Substitutions in a minibinder against a FeoA-like protein

The target was a bacterial ferrous iron transporter FeoA-like domain-containing protein.

Target sequence: MTLDQLNVGEKAKVTGYCRENPQVLRRILEMGLIRGTEVEVARFSPMGDPMEIAVKGYLLSVRLSEASLIEIDSY

Starting minibinder sequence: SDQARVELKIEQLEDAVEEAKNGELDEEDIEMLKMFFDFFVKDVMPNIEDPDLKEEAEEISKRVEEVLNQ

Predicted structure:
């Protein structure tokens, strides 16, 4: 399951990333979305992309093309 | 802001150190922690201008090195 598949208000824990795209790793590290990070979907922009997520009270904007490469477990 | 993003990363590293001490990190967690820490040292720390925040970053970096090298 990937981050882009979550709906507003849903929570998840990051489990990994799609390793076939090395540029996504750089973005994950820039955003701090390492394994075990808890995220909550705050909203989607009016066009549906990007999505905005909350991490430790900080809001991060994630493009769906990036979010689709971030693996998660919902809880 | 840039300071808030540095603070988030420091908080992520603090959590990882505590989890490592508690034996809560598996091999994949450690692999990603190593990559995240390398990024932090090389790409984040040199750009910190606030001296208090830089000191905080240096302190957490020492703690991360300790848990990764034990």
């Amino acid at each position: 399951m990937t981050l882009d598949q979550l709906n507003v208000g849903e929570k998840a824990k990051v489990t990994g990333y799609c390793r076939e795209n090395p540029q996504v790793l750089r973005r994950i590290l820039e955003m701090g979305l390492i394994r075990g990070t808890e995220v909550e979907v705050a909203r989607f922009s009016p066009m549906g992309d990007p999505m905005e997520i909350a991490v430790k009270g900080y809001l991060l904007s994630v493009r769906l093309s990036e979010a689709s490469l971030i693996e998660i477990d919902s809880y | 802001s840039d300071q808030a993003r540095v603070e988030l990363k420091i908080e992520q590293l603090e959590d990882a150190v505590e989890e490592a001490k508690n034996g809560e990190l598996d091999e994949e967690d450690i692999e990603m922690l190593k990559m995240f820490f390398d990024f932090f040292v090389k790409d984040v720390m040199p750009n910190i201008e606030d001296p208090d925040l830089k000191e905080e970053a240096e302190e957490i970096s020492k703690r991360v090195e300790e848990v990764l090298n034990q």

All structures and binding effects were computed, not measured.

1. Introduced into the binder, Arg5Glu+Lys9Arg+Met35Ile improved the predicted affinity. In helix 1, Arg9 hydrogen-bonded to the target backbone at Glu30, as lysine had, and also at Met31, a reach suited to its branched guanidinium group. Glu5 lay against target Tyr58, whereas arginine had only grazed the surface. In helix 2, position 35 moved from target Leu25 to Arg26 and Leu29 as the binder shifted. The substitutions could not be credited separately, and all entered the running best.

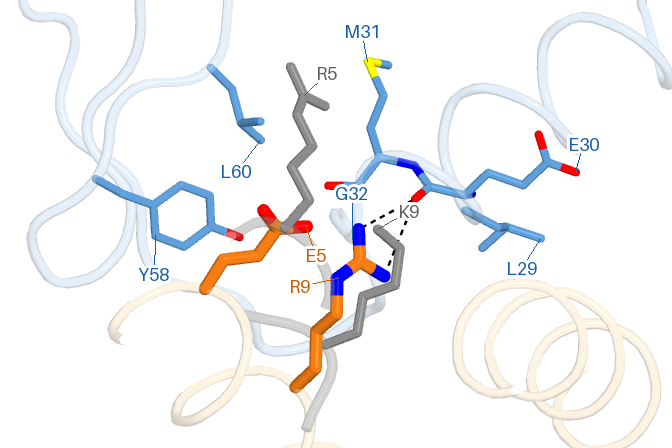
Lys9Arg and Arg5Glu near target Glu30, Met31 and Tyr58, with old side chains gray, new ones orange and target residues blue. Only one of the repeated predictions is pictured each time, with dashes for its possible hydrogen bonds; the discussion ignores those that don't recur across predictions.

2. With Arg9Leu+Glu28Trp+Met32Leu, the binder was expected to bind far less avidly. It docked differently, with Leu9 touching target Ile34 but unable to donate arginine's hydrogen bonds. In helix 2, Trp28 stayed against target Arg19 without glutamate's salt bridge, and position 32 exchanged target Tyr17 and Leu29 for Leu25. The new nonpolar contacts apparently did not repay these losses.

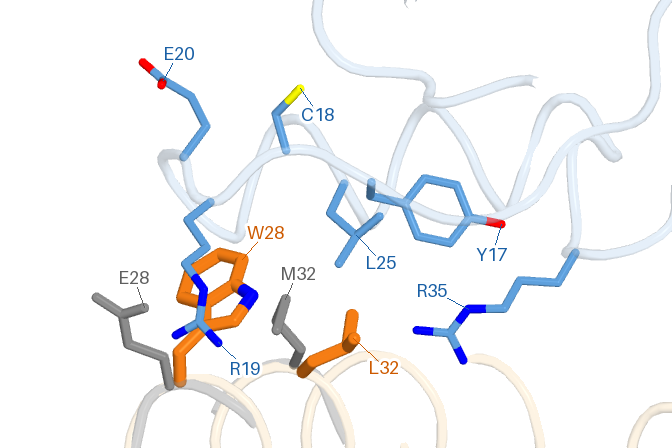
Glu28Trp and Met32Leu near target Tyr17, Arg19 and Leu25, with the old binder superimposed on the new pose.

3. Prediction placed Ala4Trp+Gln12Phe+Glu28Phe far below the running best. No reliable arrangement of the complex emerged, so the new contacts were unknown. Binder Gln12 had hydrogen-bonded to target Thr37 and the Gly32 backbone, while binder Glu28 had paired with target Arg19. Phenylalanine could do neither, and tryptophan added bulk where alanine had scarcely met the target.

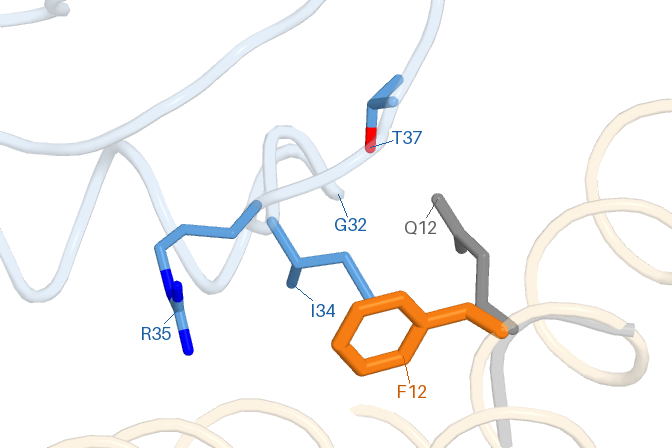
Gln12Phe near target Gly32, Ile34 and Thr37, with the variant superimposed on the earlier pose.

4. Met32Asp was predicted to favor complex formation. Methionine had rested against target Tyr17 and Leu29; aspartate kept the Leu29 contact and formed a salt bridge with target Arg19. Binder Glu19 also paired with target Arg35. A carboxylate near the arginine apparently served better than a longer hydrophobic chain, and Asp32 was carried forward.

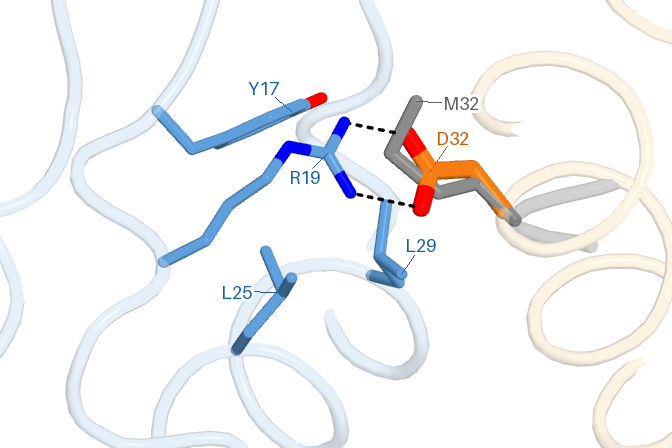
Met32Asp beside target Tyr17, Arg19, Leu25 and Leu29.

5. Much weaker binding was computed for Leu8Glu+Ile35Val+Phe36Trp. Each new side chain kept its predecessor's neighbors, and Glu8 added a salt bridge to target Lys56. However, binder Arg9 lost its hydrogen bond to target Met31, and binder Glu19 parted from target Arg35. These indirect losses may have contributed, since the local contacts did not explain the drop.

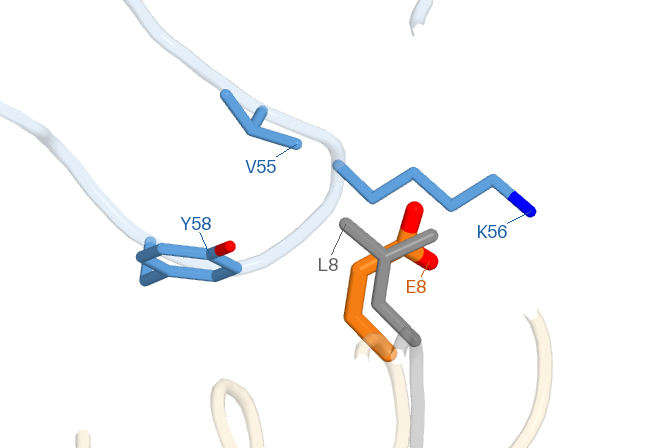
Leu8Glu beside target Val55, Lys56 and Tyr58.

6. Introducing Glu5Ser+Glu19Gln+Glu28Gln+Asp32Ala compromised the modelled affinity. The binder shifted, and position 5 left target Tyr58. Neutral residues at 28 and 32 gave up the salt bridges to target Arg19, as Gln19 did with target Arg35. Removing negative charge opposite these arginines was a plausible cause.

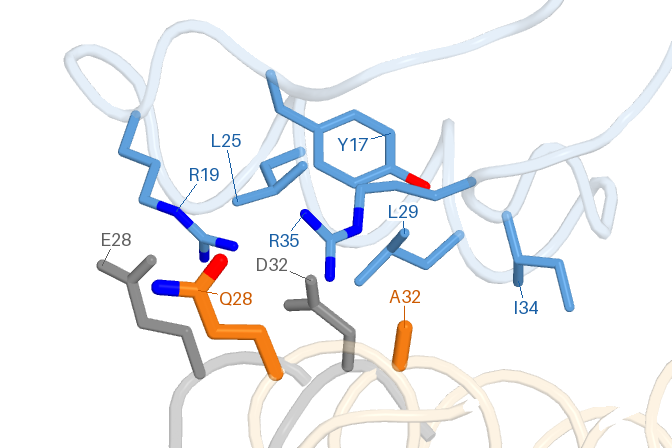
Asp32Ala and Glu28Gln near target Arg19, Leu29 and Arg35.

7. With Glu28Tyr+Asp29Met+Phe39Thr, the binder was expected to bind about as before. Tyr28 and Met29 lay against target Arg19 and Arg35, respectively, in place of salt bridges, while Thr39 retained phenylalanine's contact with target Glu30. Arginine offers a flat face and an aliphatic stem as well as charge, so packing may have compensated. The variant was not adopted.

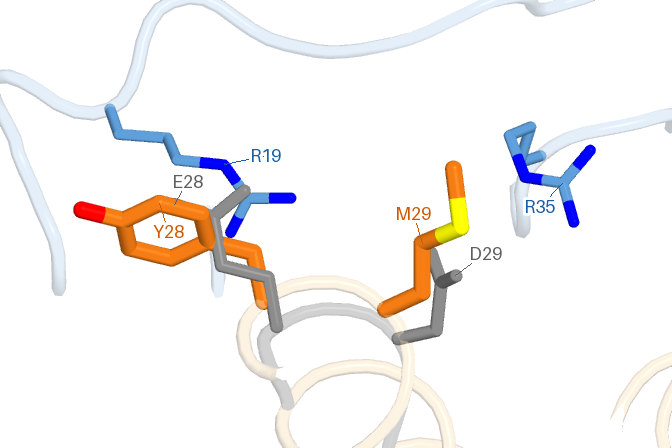
Glu28Tyr and Asp29Met beside target Arg19 and Arg35.

8. Computation ranked Glu5Trp+Arg9Ser+Asp29His+Phe39Asp far below the running best. The short Ser9 made no lasting contact where arginine had bonded to the target backbone, and Asp39 brought a like charge close to target Glu30. Either could have been costly. In addition, position 5 moved from target Tyr58 to Met31, and His29 touched target Arg35 without a salt bridge.

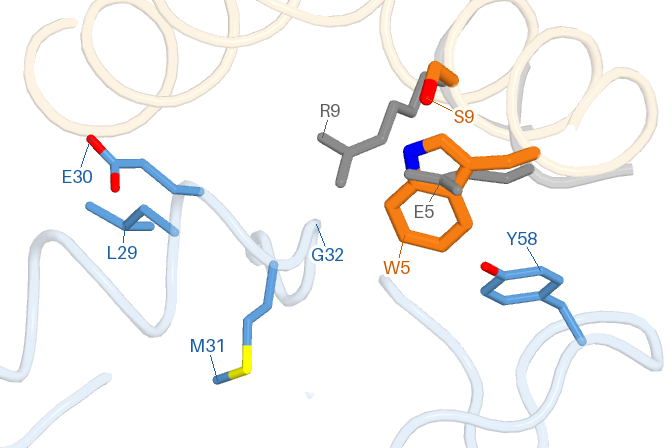
Glu5Trp and Arg9Ser near target Glu30, Met31 and Tyr58.

9. Gln12Asn+Asp29Asn+Phe36Ile strongly disfavored complex formation in the prediction. Asn12, a methylene shorter than glutamine, bonded to target Lys56 instead of Gly32 and Thr37, suggesting that reach mattered. Asn29 reduced the salt bridge with target Arg35 to a hydrogen bond. Ile36 kept target Ile34 as a neighbor but exchanged Gly32 for Leu29.

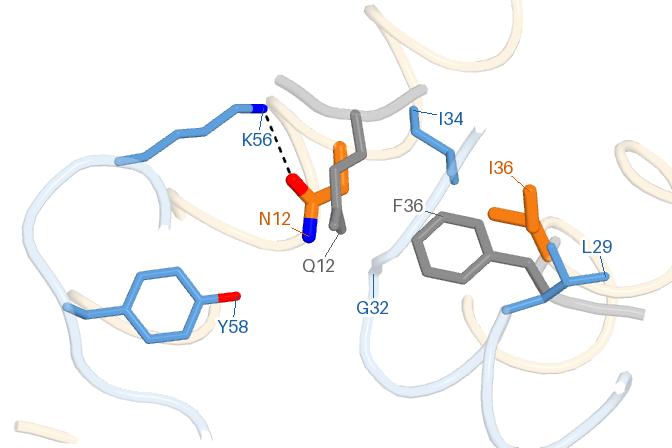
Gln12Asn and Phe36Ile near target Gly32, Ile34 and Lys56, with the old binder superimposed on the new pose.

10. Tighter binding was computed for Leu8His+Glu28Leu+Lys34Arg+Asn69Ser. His8 gave up leucine's contact with target Val55 but stayed against Lys56 and Tyr58, adding a hydrogen bond to the tyrosine. Leu28 rested on target Arg19 without the former salt bridge, while binder positions 34 and 69 made no persistent contact before or after. Histidine's ability to pack and hydrogen-bond at once may have helped, although it was not tested alone. All four substitutions joined the running best.

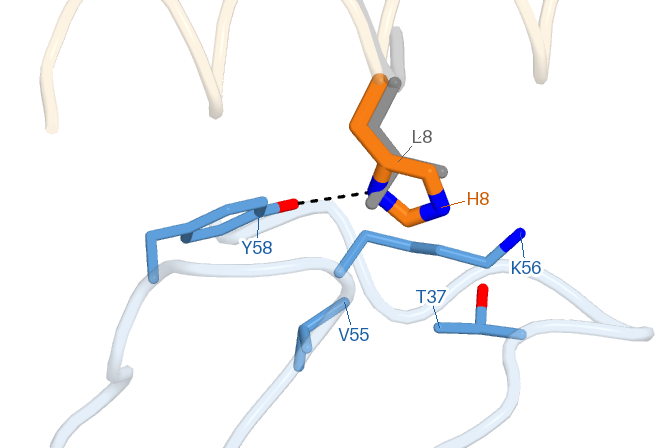
Leu8His near target Val55, Lys56 and Tyr58.

11. Introduced alone, Phe39Asn roughly conserved the predicted affinity. Asparagine lay against target Glu30 as phenylalanine had. Together with the earlier threonine variant, this suggested that the position did not require an aromatic ring. The running best retained Phe39.

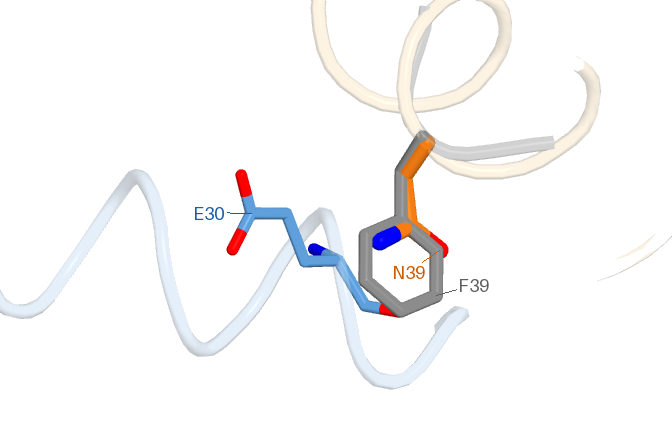
Phe39Asn beside target Glu30.

12. With Asp32Val, the binder was predicted to bind far less avidly. Valine kept the contact with target Leu29 and added Ile34, but lost the salt bridge to target Arg19. A new pairing of binder Asp38 with target Arg26 did not compensate. This single substitution reinforced the inference that charge mattered more than hydrophobic packing at position 32.

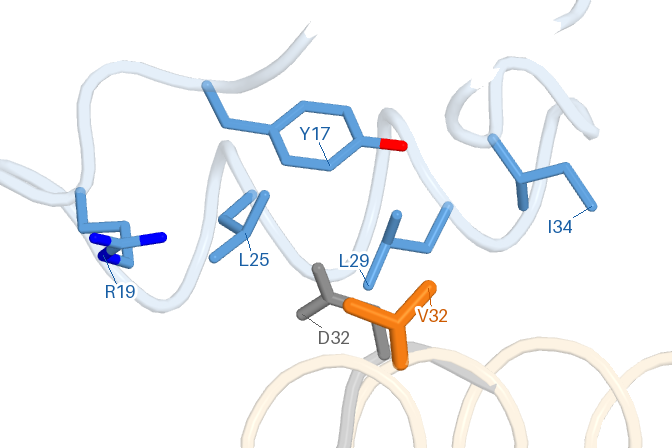
Asp32Val near target Arg19, Leu29 and Ile34.

13. Modelling put His8Asp+Asp32Trp+Phe36Ile+Phe39Lys far below the running best. The variant could not be placed on the target with confidence. It removed the histidine that had bonded to target Tyr58 and the aspartate that had paired with target Arg19, but the blame could not be apportioned.

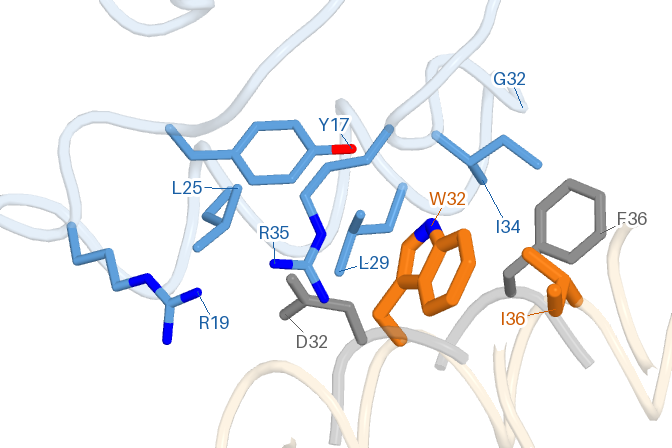
Asp32Trp and Phe36Ile with target Arg19, Leu29, Gly32 and Ile34.

14. Glu5Asp+Gln12Ile+Ile35Tyr was predicted to disfavor complex formation strongly. Asp5 added a hydrogen bond to its neighbor, target Tyr58, and Tyr35 preserved the contacts with target Arg26 and Leu29. Ile12 still touched target Ile34 but, lacking an amide, could not bond to Gly32 or Thr37. That was the clearest loss, although the bulk of Tyr35 may also have mattered.

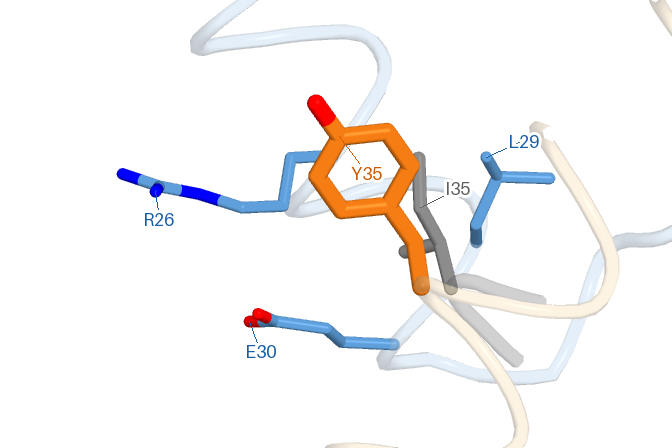
Ile35Tyr near target Arg26, Leu29 and Glu30.

15. Much weaker binding was computed for His8Leu+Arg9Met+Phe36Gln. Leu8 traded the hydrogen bond to target Tyr58 for broader packing that included Val55 and Leu60. Met9 lost arginine's backbone bonds, Gln36 only brushed the patch phenylalanine had covered, and binder Gln12 lost its bond to target Thr37. Since earlier running bests had tolerated Leu8, positions 9 and 36 were the likelier causes.

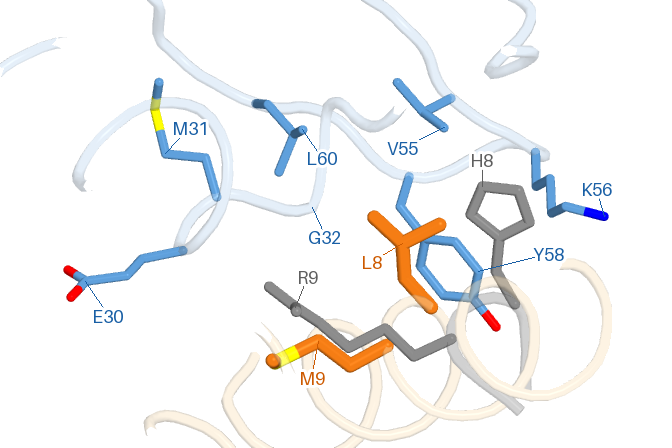
His8Leu and Arg9Met near target Glu30, Met31, Lys56 and Tyr58.

16. Introducing Glu24Ala left the modelled affinity about the same. This loop position only skimmed target Arg35 with either side chain, consistent with a peripheral role. Binder Glu11 lost its salt bridge to target Lys56 without evident cost. The substitution was not kept.

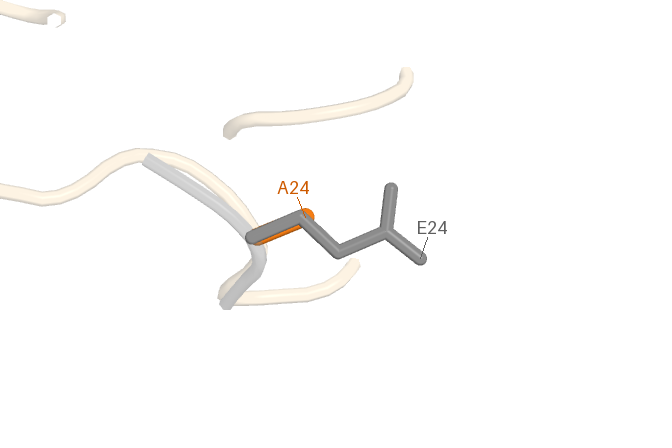
Glu24Ala in the binder, with no target residue near enough to be drawn.

The overall best was variant 10, carrying Arg5Glu+Leu8His+Lys9Arg+Glu28Leu+Met32Asp+Lys34Arg+Met35Ile+Asn69Ser. It was predicted to bind far better than the starting design, through a confidently modelled interface.

Final sequence: SDQAEVEHRIEQLEDAVEEAKNGELDELDIEDLRIFFDFFVKDVMPNIEDPDLKEEAEEISKRVEEVLSQ

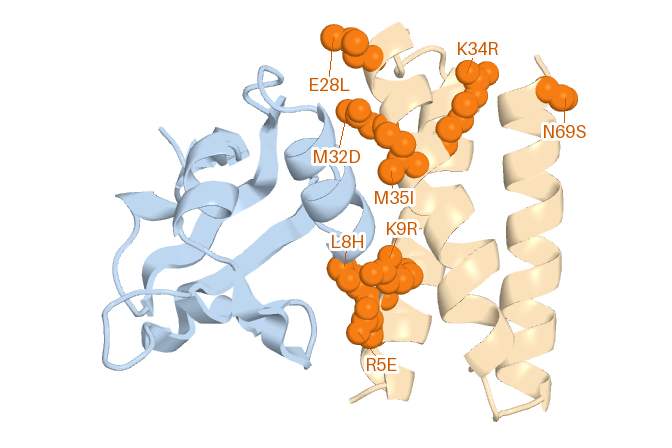
The final complex, with the target pale blue, the binder pale orange and side chains that differ from the start as orange spheres.

In helix 1, the predictions favored hydrogen-bonding side chains: Arg9 for the target backbone at Glu30 and Met31, Gln12 for target Gly32 and Thr37, and His8, flanked by Glu5, for target Tyr58. In helix 2, they favored hydrophobic Ile35 against target Arg26 and Leu29, and Phe36 over target Gly32 and Ile34. These preferences came from combined substitutions; the best isolated evidence supported Asp32 opposite target Arg19. Binder positions 28 and 29 accepted uncharged packing against the target's arginines in some combinations, and position 39 accepted smaller neutral residues. The predictions argued against a hydrophobic residue at 32 and, less directly, against replacing Arg9, Gln12 or Phe36, or placing an acid at 8 or 39.